# Side-chain changes at a modelled nanobody interface with a KH domain protein

The target is an RNA-binding protein from Euryarchaeota, annotated as containing a KH domain and as possibly ribosomal protein-like.

Target sequence: MEKKRSDSGFHDLKPTIWIGKQGMSDTILDEIQNQIKVRKVIKVKWLSSVEIDPESVAAQSRTKLLQVRGRTMVLGDSKLYQ

Starting nanobody (VHH), numbered sequentially rather than by an antibody scheme: EVQLVESGGGVVQPGGSLRLSCAASGFSISDYDMYWYRQAAGIERELIASIFSDGFKLYVDSVKGRFTISRDNSENTMYLQMNSLRAEDTGLYYCAALKLLLSGGGSGSIMYWGQGTLVTVSS

Structure prediction before any mutation:
């Protein structure tokens, strides 16, 4: 039996933003903000060749950092995830 | 014509249960993230639960452990099982369907709303 409450986990959540070799940009930040506005929670993945600071991305995008695992991060709507 | 139609609302005593349905027509929910919102009198509509097309589920703290969202893509229908209902759960319950339109330069989205089904929890 699966535990459905606090630990449904973000395993089921698929990435919808991919940061390629061009790295972080204002376009990526805008995309994060647009997707958070409608979806409330998103997963971002980046290439191993790209250096990403998840805390900085969350701060710049005004989102809540919910998880960092490998080269993925989960960001949530800051009003929903206070 | 695209429609989302909620049903299953009604009057129930505190501690009771209701099962809401959201039947879609004019599109397939299989590509959509599905949401339940509720609106109490004098308050803006609030998200309470969602189930994404990939199976990810989200609940707000006030309903965790009491409400269960599910979907049946073959029936083109989403459900909300509501248990241990409280007076503060009273409101108009809306379903919504969201599809992100992913692109290299930015995203748009498609969002459909139902008309709502009324839930009243009173003794």
């Amino acid at each position: 039996m699966e535990k459905k409450r606090s630990d449904s986990g973000f395993h089921d959540l698929k990435p919808t933003i991919w940061i390629g070799k061009q790295g972080m940009s204002d376009t990526i930040l805008d995309e994060i903000q647009n997707q958070i506005k409608v979806r409330k929670v998103i997963k971002v993945k980046w290439l191993s060749s790209v250096e990403i600071d998840p805390e900085s991305v969350a701060a710049q995008s005004r989102t809540k950092l919910l998880q960092v695992r490998g080269r993925t991060m989960v960001l949530g709507d800051s009003k929903l995830y206070q | 014509e695209v429609q989302l139609v909620e049903s299953g609302g009604g009057v129930v005593q505190p501690g009771g249960s209701l099962r809401l349905s959201c039947a879609a027509s004019g599109f397939s929910i299989s590509d959509y993230d599905m949401y339940w919102y509720r609106q109490a009198a004098g308050i803006e509509r609030e998200l309470i639960a969602s189930i994404f097309s990939d199976g990810f589920k989200l609940y707000v703290d006030s309903v965790k452990g009491r409400f269960t969202i599910s979907r049946d893509n073959s029936e083109n229908t989403m459900y909300l099982q509501m248990n241990s209902l409280r007076a503060e759960d009273t409101g108009l319950y809306y379903c919504a369907a969201l599809k992100l339109l992913l692109s290299g330069g930015g995203s748009g989205s498609i969002m459909y709303w139902g008309q709502g089904t009324l839930v009243t929890v009173s003794s």

All structures and binding outcomes here are computed predictions, with no measurements behind them.

## The CDR loops around target R39

The first candidate combines F52R in CDR2 with G106V in CDR3. Binder F52 lies against target L13, R39 and V41, while G106 grazes target E31. The predicted call is far worse than the starting design. The binder shifts, and its L98 and L100 lose contacts. R52 hydrogen-bonds to the backbone of target V41 but brings a positive charge close to R39, and V106 meets target Q35 and R39. Charge repulsion is a plausible cause, although the valine may contribute.

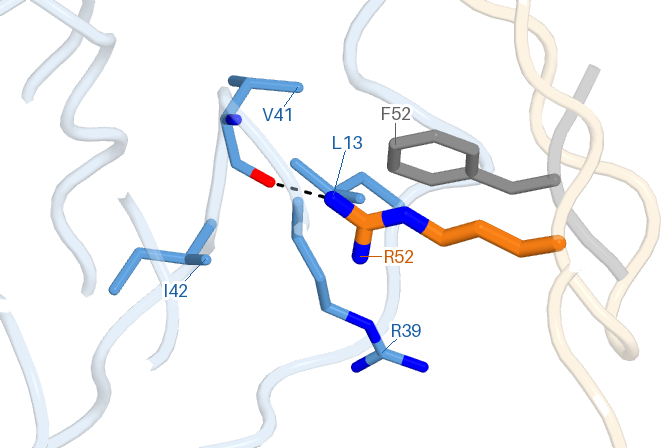
F52R beside target L13, R39, V41 and I42, with the old side chain gray, the new one orange and target residues blue. Dashes in these pictures mark polar contacts in a single prediction; the description keeps to bonds found in a majority of the models.

L100H replaces a CDR3 leucine that rests on target T16 and Q35. Predicted affinity decreases sharply relative to the working design, which is still the starting sequence. The binder cannot be placed reliably. A flat, polar imidazole is probably a poor substitute for leucine's nonpolar packing.

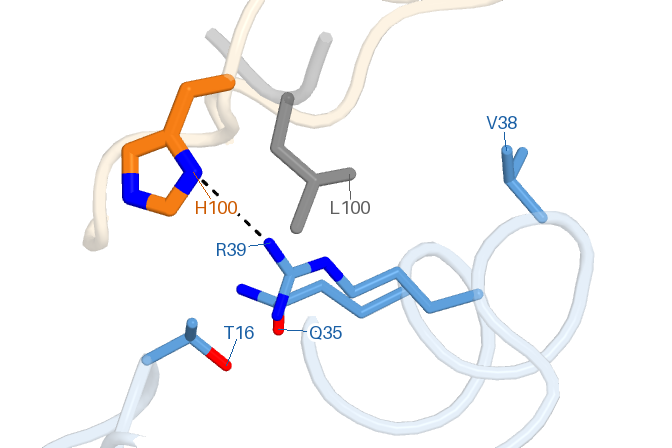
L100H with target T16, Q35, V38 and R39.

S53E alters a CDR2 serine that has no persistent contact with the target. With this mutation, modelled binding suffers. E53 makes no lasting contact either, and binder L100 gains one with target R39, so the contacts do not explain the decline.

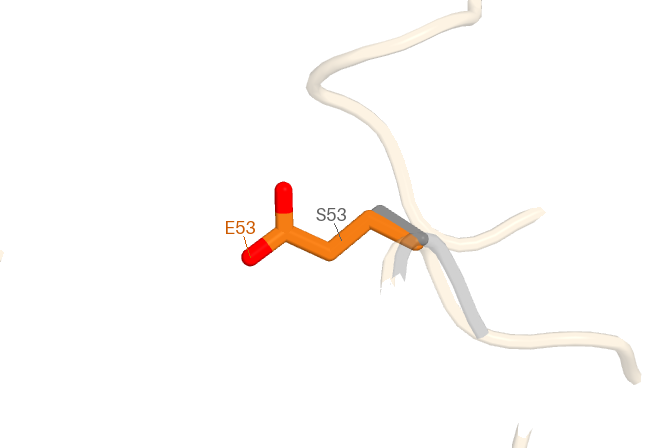
S53E, with no target residue near enough to be drawn.

L98R puts a charge in place of a CDR3 leucine that lies against target V38 and R39. The computed call is far worse. R98 retains only the V38 contact, the binder moves, and its S107 loses a hydrogen bond to target E31. An added contact between binder L58 and target K40 does not compensate. The surroundings of target R39 appear to disfavor another positive side chain.

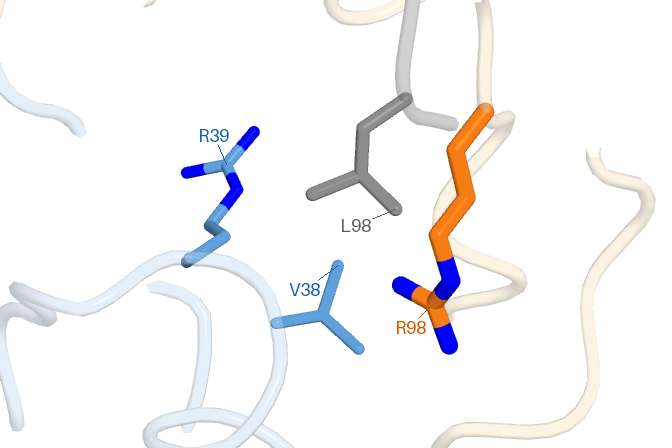
L98R with target V38 and R39.

The next candidate carries D33S and Y35E in CDR1 and D54V in CDR2. Binder D33 forms a salt bridge with target R39, Y35 hydrogen-bonds to that arginine's backbone, and D54 lies against target K14 and bonds to its backbone. Expected affinity falls steeply, and no dependable bound arrangement emerges. Disrupting this polar network is the likely cause, but the individual mutations cannot be separated.

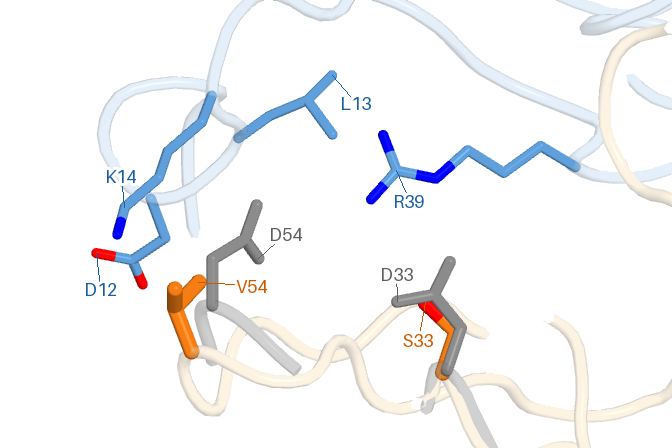
D54V and D33S, laid onto the earlier design's pose, with target D12, L13, K14 and R39.

## CDR2 at target K14 and CDR3 near target E31

D54E lengthens the binder's acidic side chain at target K14, and the accompanying S107L replaces a CDR3 serine that bonds to target E31 through both backbone and side chain. Predicted binding is essentially unaffected, and neither mutation is kept. E54 preserves the K14 contacts and adds a salt bridge to target R39. However, L107 only brushes E31, and binder L98 loses its contact with R39. The gains and losses may cancel.

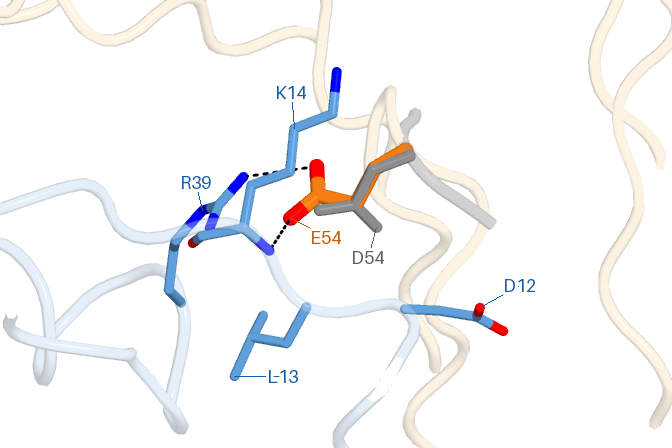
D54E with target D12, L13, K14 and R39.

S103G and G106N both fall in CDR3, where S103 has no sustained target contact and G106 skims target E31. The predicted call is better, and this candidate becomes the working design. Neither new residue engages the target consistently. Elsewhere, binder framework residue L47 meets target L80 and binder L102 meets target W18, while S107 gives up its backbone bond to E31. Moving a flexible glycine within the loop may change how it settles, but neither mutation can be credited alone.

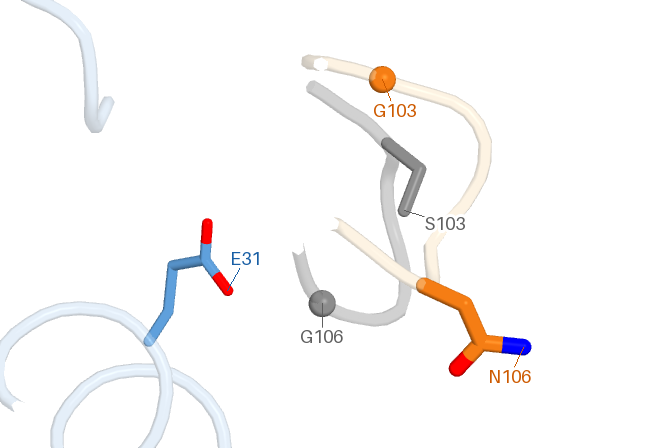
G106N and S103G with target E31.

## The surface formed by target L13, R39 and V41

F52I, L100A and S107G are introduced together. In the working design, binder F52 covers target L13, R39 and V41, L100 contacts target T16, Q35 and R39, and S107 hydrogen-bonds to target E31. Computed affinity decreases greatly, and the binder's placement becomes uncertain. Each replacement is smaller than the original, so lost packing is a reasonable explanation for the set.

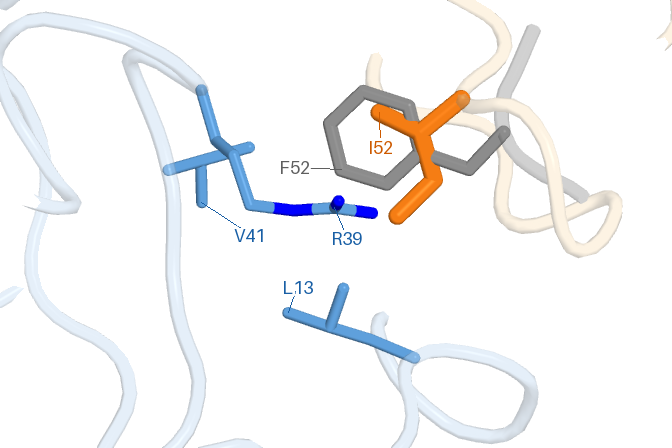
F52I with target L13, R39 and V41.

Another candidate pairs F52D with L58A in CDR2, replacing the ring over target L13, R39 and V41 and a leucine against target V41, L80 and Y81. For this pair, modelled binding suffers severely. No reliable complex is obtained. A short acid and a methyl group probably leave much of this largely nonpolar surface uncovered.

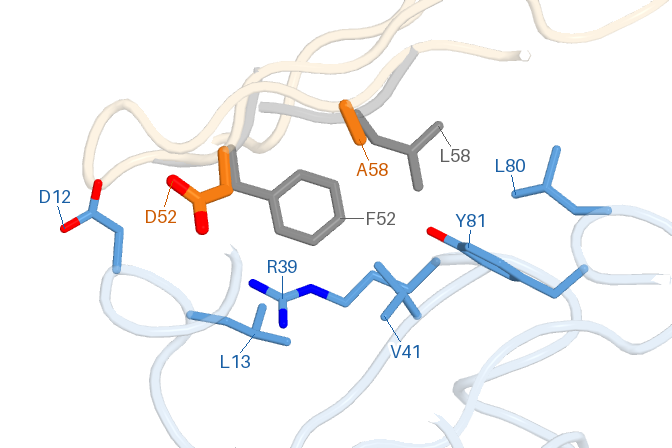
L58A and F52D, laid onto the earlier design's pose, with target D12, L13, R39, V41, L80 and Y81.

D33Q changes only the CDR1 aspartate that forms a salt bridge with target R39. The prediction is far worse, with no well-defined binding mode. Glutamine can still form hydrogen bonds, but it is longer and neutral, which suggests that the charge or compact fit of aspartate matters here.

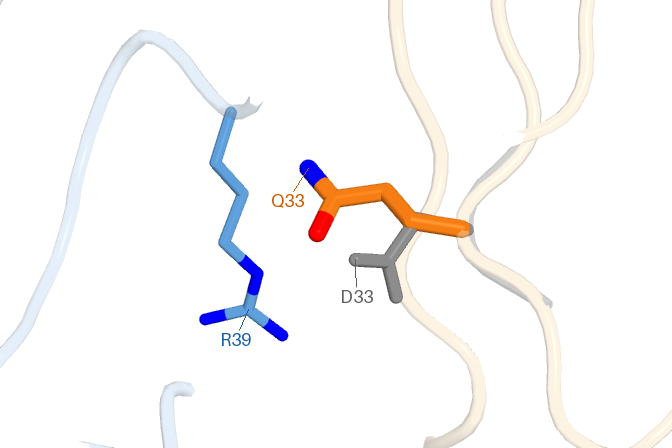
D33Q, laid onto the earlier design's pose, with target R39.

F52L exchanges the binder's ring against target L13, R39 and V41 for an aliphatic side chain. Predicted affinity drops sharply. L52 reaches only R39. Binder Y35 also loses its bond to the R39 backbone, and binder L47 and L58 both leave target L80. Because this mutation stands alone, it suggests that hydrophobicity is insufficient at position 52 and that the broad ring helps seat neighboring residues.

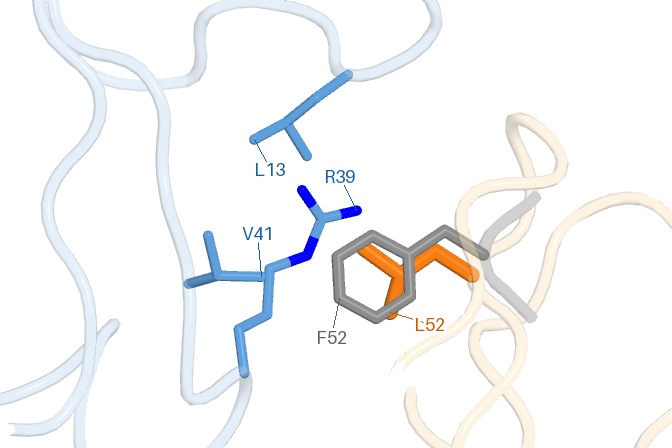
F52L with target L13, R39 and V41.

Y35I and S107R replace binder residues that hydrogen-bond to the backbone of target R39 and to target E31, respectively. Expected binding is about the same, and the working design is retained. I35 makes only glancing contact with target V38, R107 lies against E31, and binder L47 parts from target L80. Both hydrogen bonds seem dispensable, unless the two mutations offset each other.

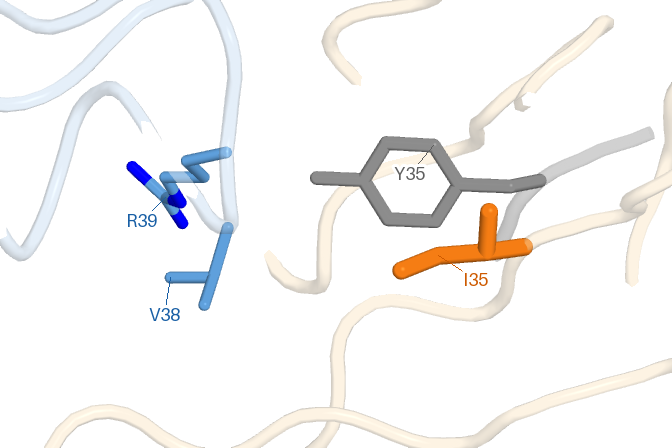
Y35I with target V38 and R39.

## CDR2 and the flanking loops near target L13 to T16

D54E is now made alone, at the binder aspartate that touches target K14 and bonds to its backbone. The computed call is better, and the mutation is carried forward. E54 keeps both interactions and adds a salt bridge to target R39, although binder F52 loses contact with target V41. The extra methylene probably lets the carboxylate reach R39 without leaving K14. The earlier pairing with S107L may have masked this benefit, though the rest of CDR3 also differed then.

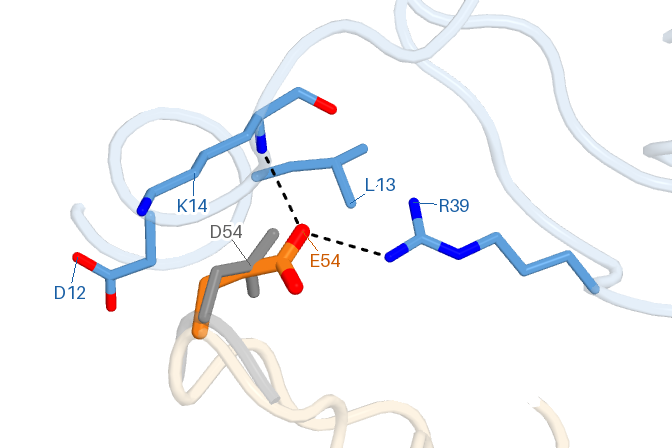
D54E with target D12, L13, K14 and R39.

S53E is tested beside the new E54, with binder S53 still making no regular target contact. Relative to the working design, predicted affinity decreases. E53 again finds no steady partner, and binder F52 regains target V41. The contacts offer no explanation, but the penalty now appears in two backgrounds.

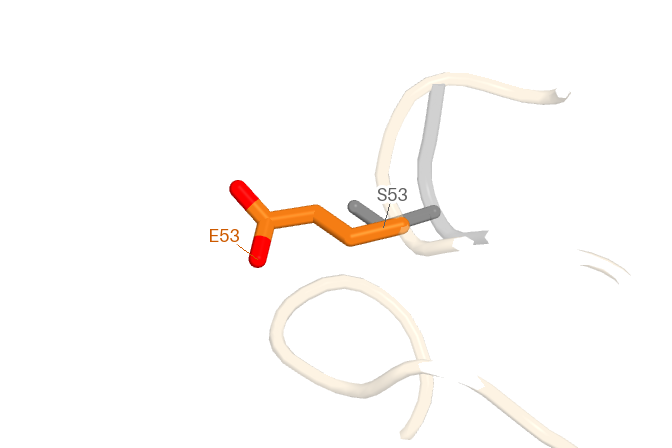
S53E, with no target residue within drawing range.

Y35I, F52E and L102Y span the three CDRs. Binder Y35 touches target R39 and bonds to its backbone, F52 sits on target L13 and R39, and L102 contacts target T16. With these changes, modelled binding suffers heavily, and the complex is too uncertain for contacts to be assigned. F52E is the leading suspect, since Y35I was tolerated in another combination and even F52L was not, but L102Y remains untested alone.

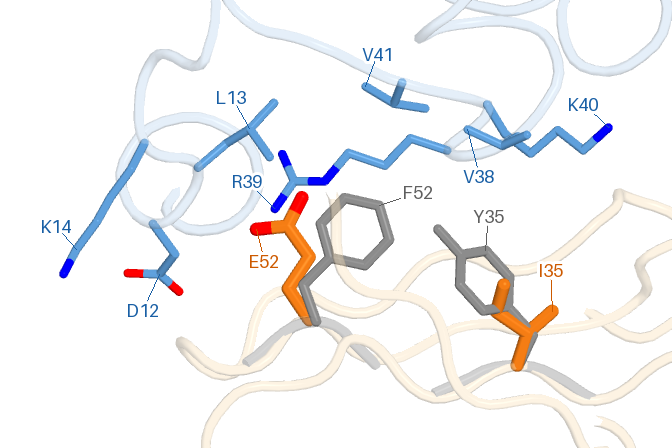
F52E and Y35I, laid onto the earlier design's pose, with target D12, L13, K14, V38, R39, K40 and V41.

## The target helix from E31 to R39 and its neighbors

S107T, S109V and M111Y alter the later part of CDR3. Binder S107 hydrogen-bonds to target E31, S109 lightly touches target V38, and M111 has no stable contact. The predicted call is better, and all three enter the working design. T107 only grazes target N34, V109 remains marginal at V38, and Y111 has no steady partner. Elsewhere, the backbone of binder G105 bonds to target E31, F52 recovers target V41, and Y35 trades its bond to the target R39 backbone for packing against V38. Binder L47 and L58 lose target L80 and Y81, respectively. An indirect effect on loop shape is plausible, with no single mutation shown to be responsible.

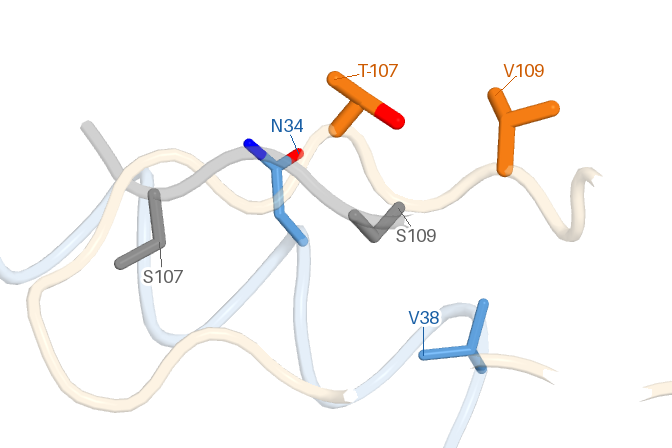
S107T and S109V, with the old binder laid onto the new pose, beside target N34 and V38.

L100I substitutes an isomer for the binder leucine that contacts target T16, Q35 and R39. Computed affinity decreases. I100 keeps Q35 and R39 but no longer reaches T16. Branching nearer the backbone probably fits this site less well, even with size and hydrophobicity conserved.

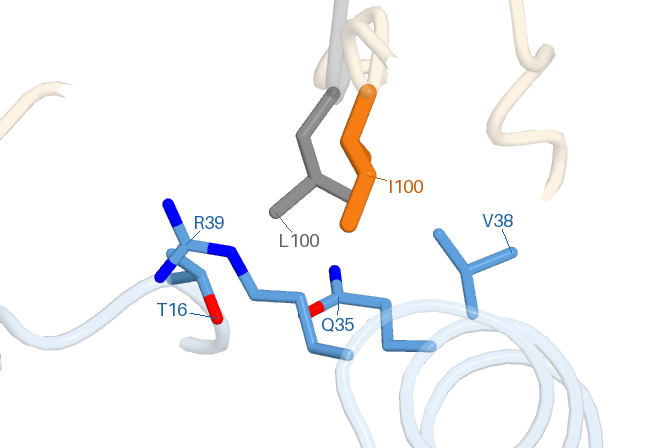
L100I with target T16, Q35, V38 and R39.

F52E, F56V and L100W are combined. In CDR2, F52 rests on target L13, R39 and V41, and F56 on target F10, D12, L13 and V41, while L100 in CDR3 meets target T16, Q35 and R39. Here predicted binding suffers greatly, and no trustworthy placement is found. Removing both rings probably strips away nonpolar packing, and tryptophan may crowd the leucine's site, but these effects cannot be separated.

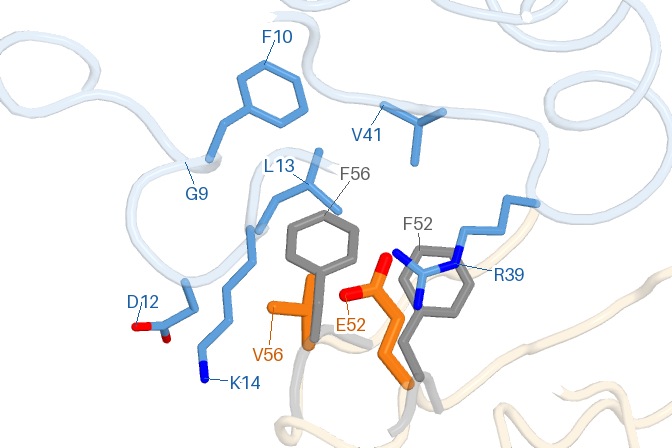
F56V and F52E, laid onto the earlier design's pose, with target G9, F10, D12, L13, K14, R39 and V41.

D33Y places an aromatic ring where the binder's aspartate pairs with target R39. The modelled call is far worse, and the bound orientation is unresolved. As with glutamine, a larger, neutral side chain apparently cannot stand in for the salt bridge.

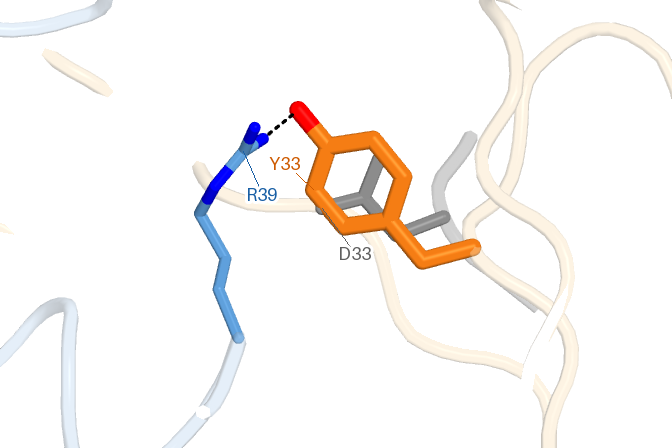
D33Y with target R39.

## The interface as a whole

The best design overall carries D54E, S103G, G106N, S107T, S109V and M111Y. It is predicted to bind far better than the starting nanobody, and its interface is modelled with confidence.

Final sequence: EVQLVESGGGVVQPGGSLRLSCAASGFSISDYDMYWYRQAAGIERELIASIFSEGFKLYVDSVKGRFTISRDNSENTMYLQMNSLRAEDTGLYYCAALKLLLGGGNTGVIYYWGQGTLVTVSS

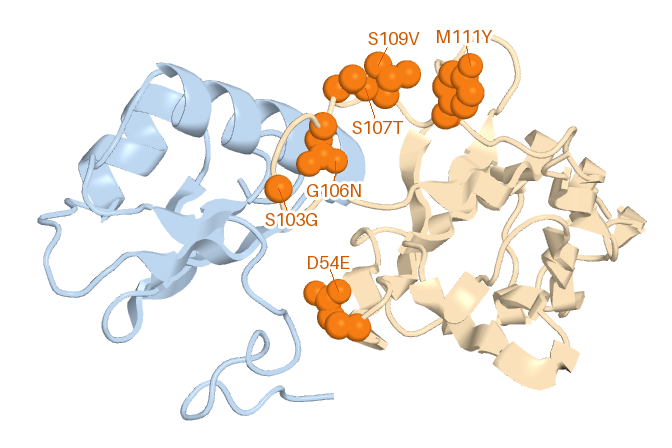
The whole final complex, with the target pale blue, the binder pale orange and side chains that differ from the start as orange spheres.

The predictions favor a binder that surrounds target R39 with acidic and nonpolar side chains. Aspartate at binder position 33 forms a salt bridge to it, and glutamate at 54 does so while also holding the backbone of target K14. Phenylalanine is preferred at 52, where it spans target L13, R39 and V41. Binder F56 extends this packing toward target F10, and L58 lies against target K40 and L80, although neither was changed in isolation.

Along the target helix, the models favor leucine at binder position 98, against target V38, and at 100, between target T16, Q35 and R39. The CDR3 stretch from 103 to 111 is more accommodating, and its gains arose only from grouped mutations. In the final model, binder G105 and N106 hydrogen-bond to target E31, and N106 also engages target N34 and Q35. The original hydrogen bonds from binder positions 35 and 107 appear optional.

The predictions argue against arginine near target R39, larger neutral replacements for binder D33, loss of the F52 ring, and glutamate at binder position 53. Even conservative exchanges such as F52L and L100I lower predicted affinity, so these packing sites appear to need a particular shape as well as a nonpolar side chain.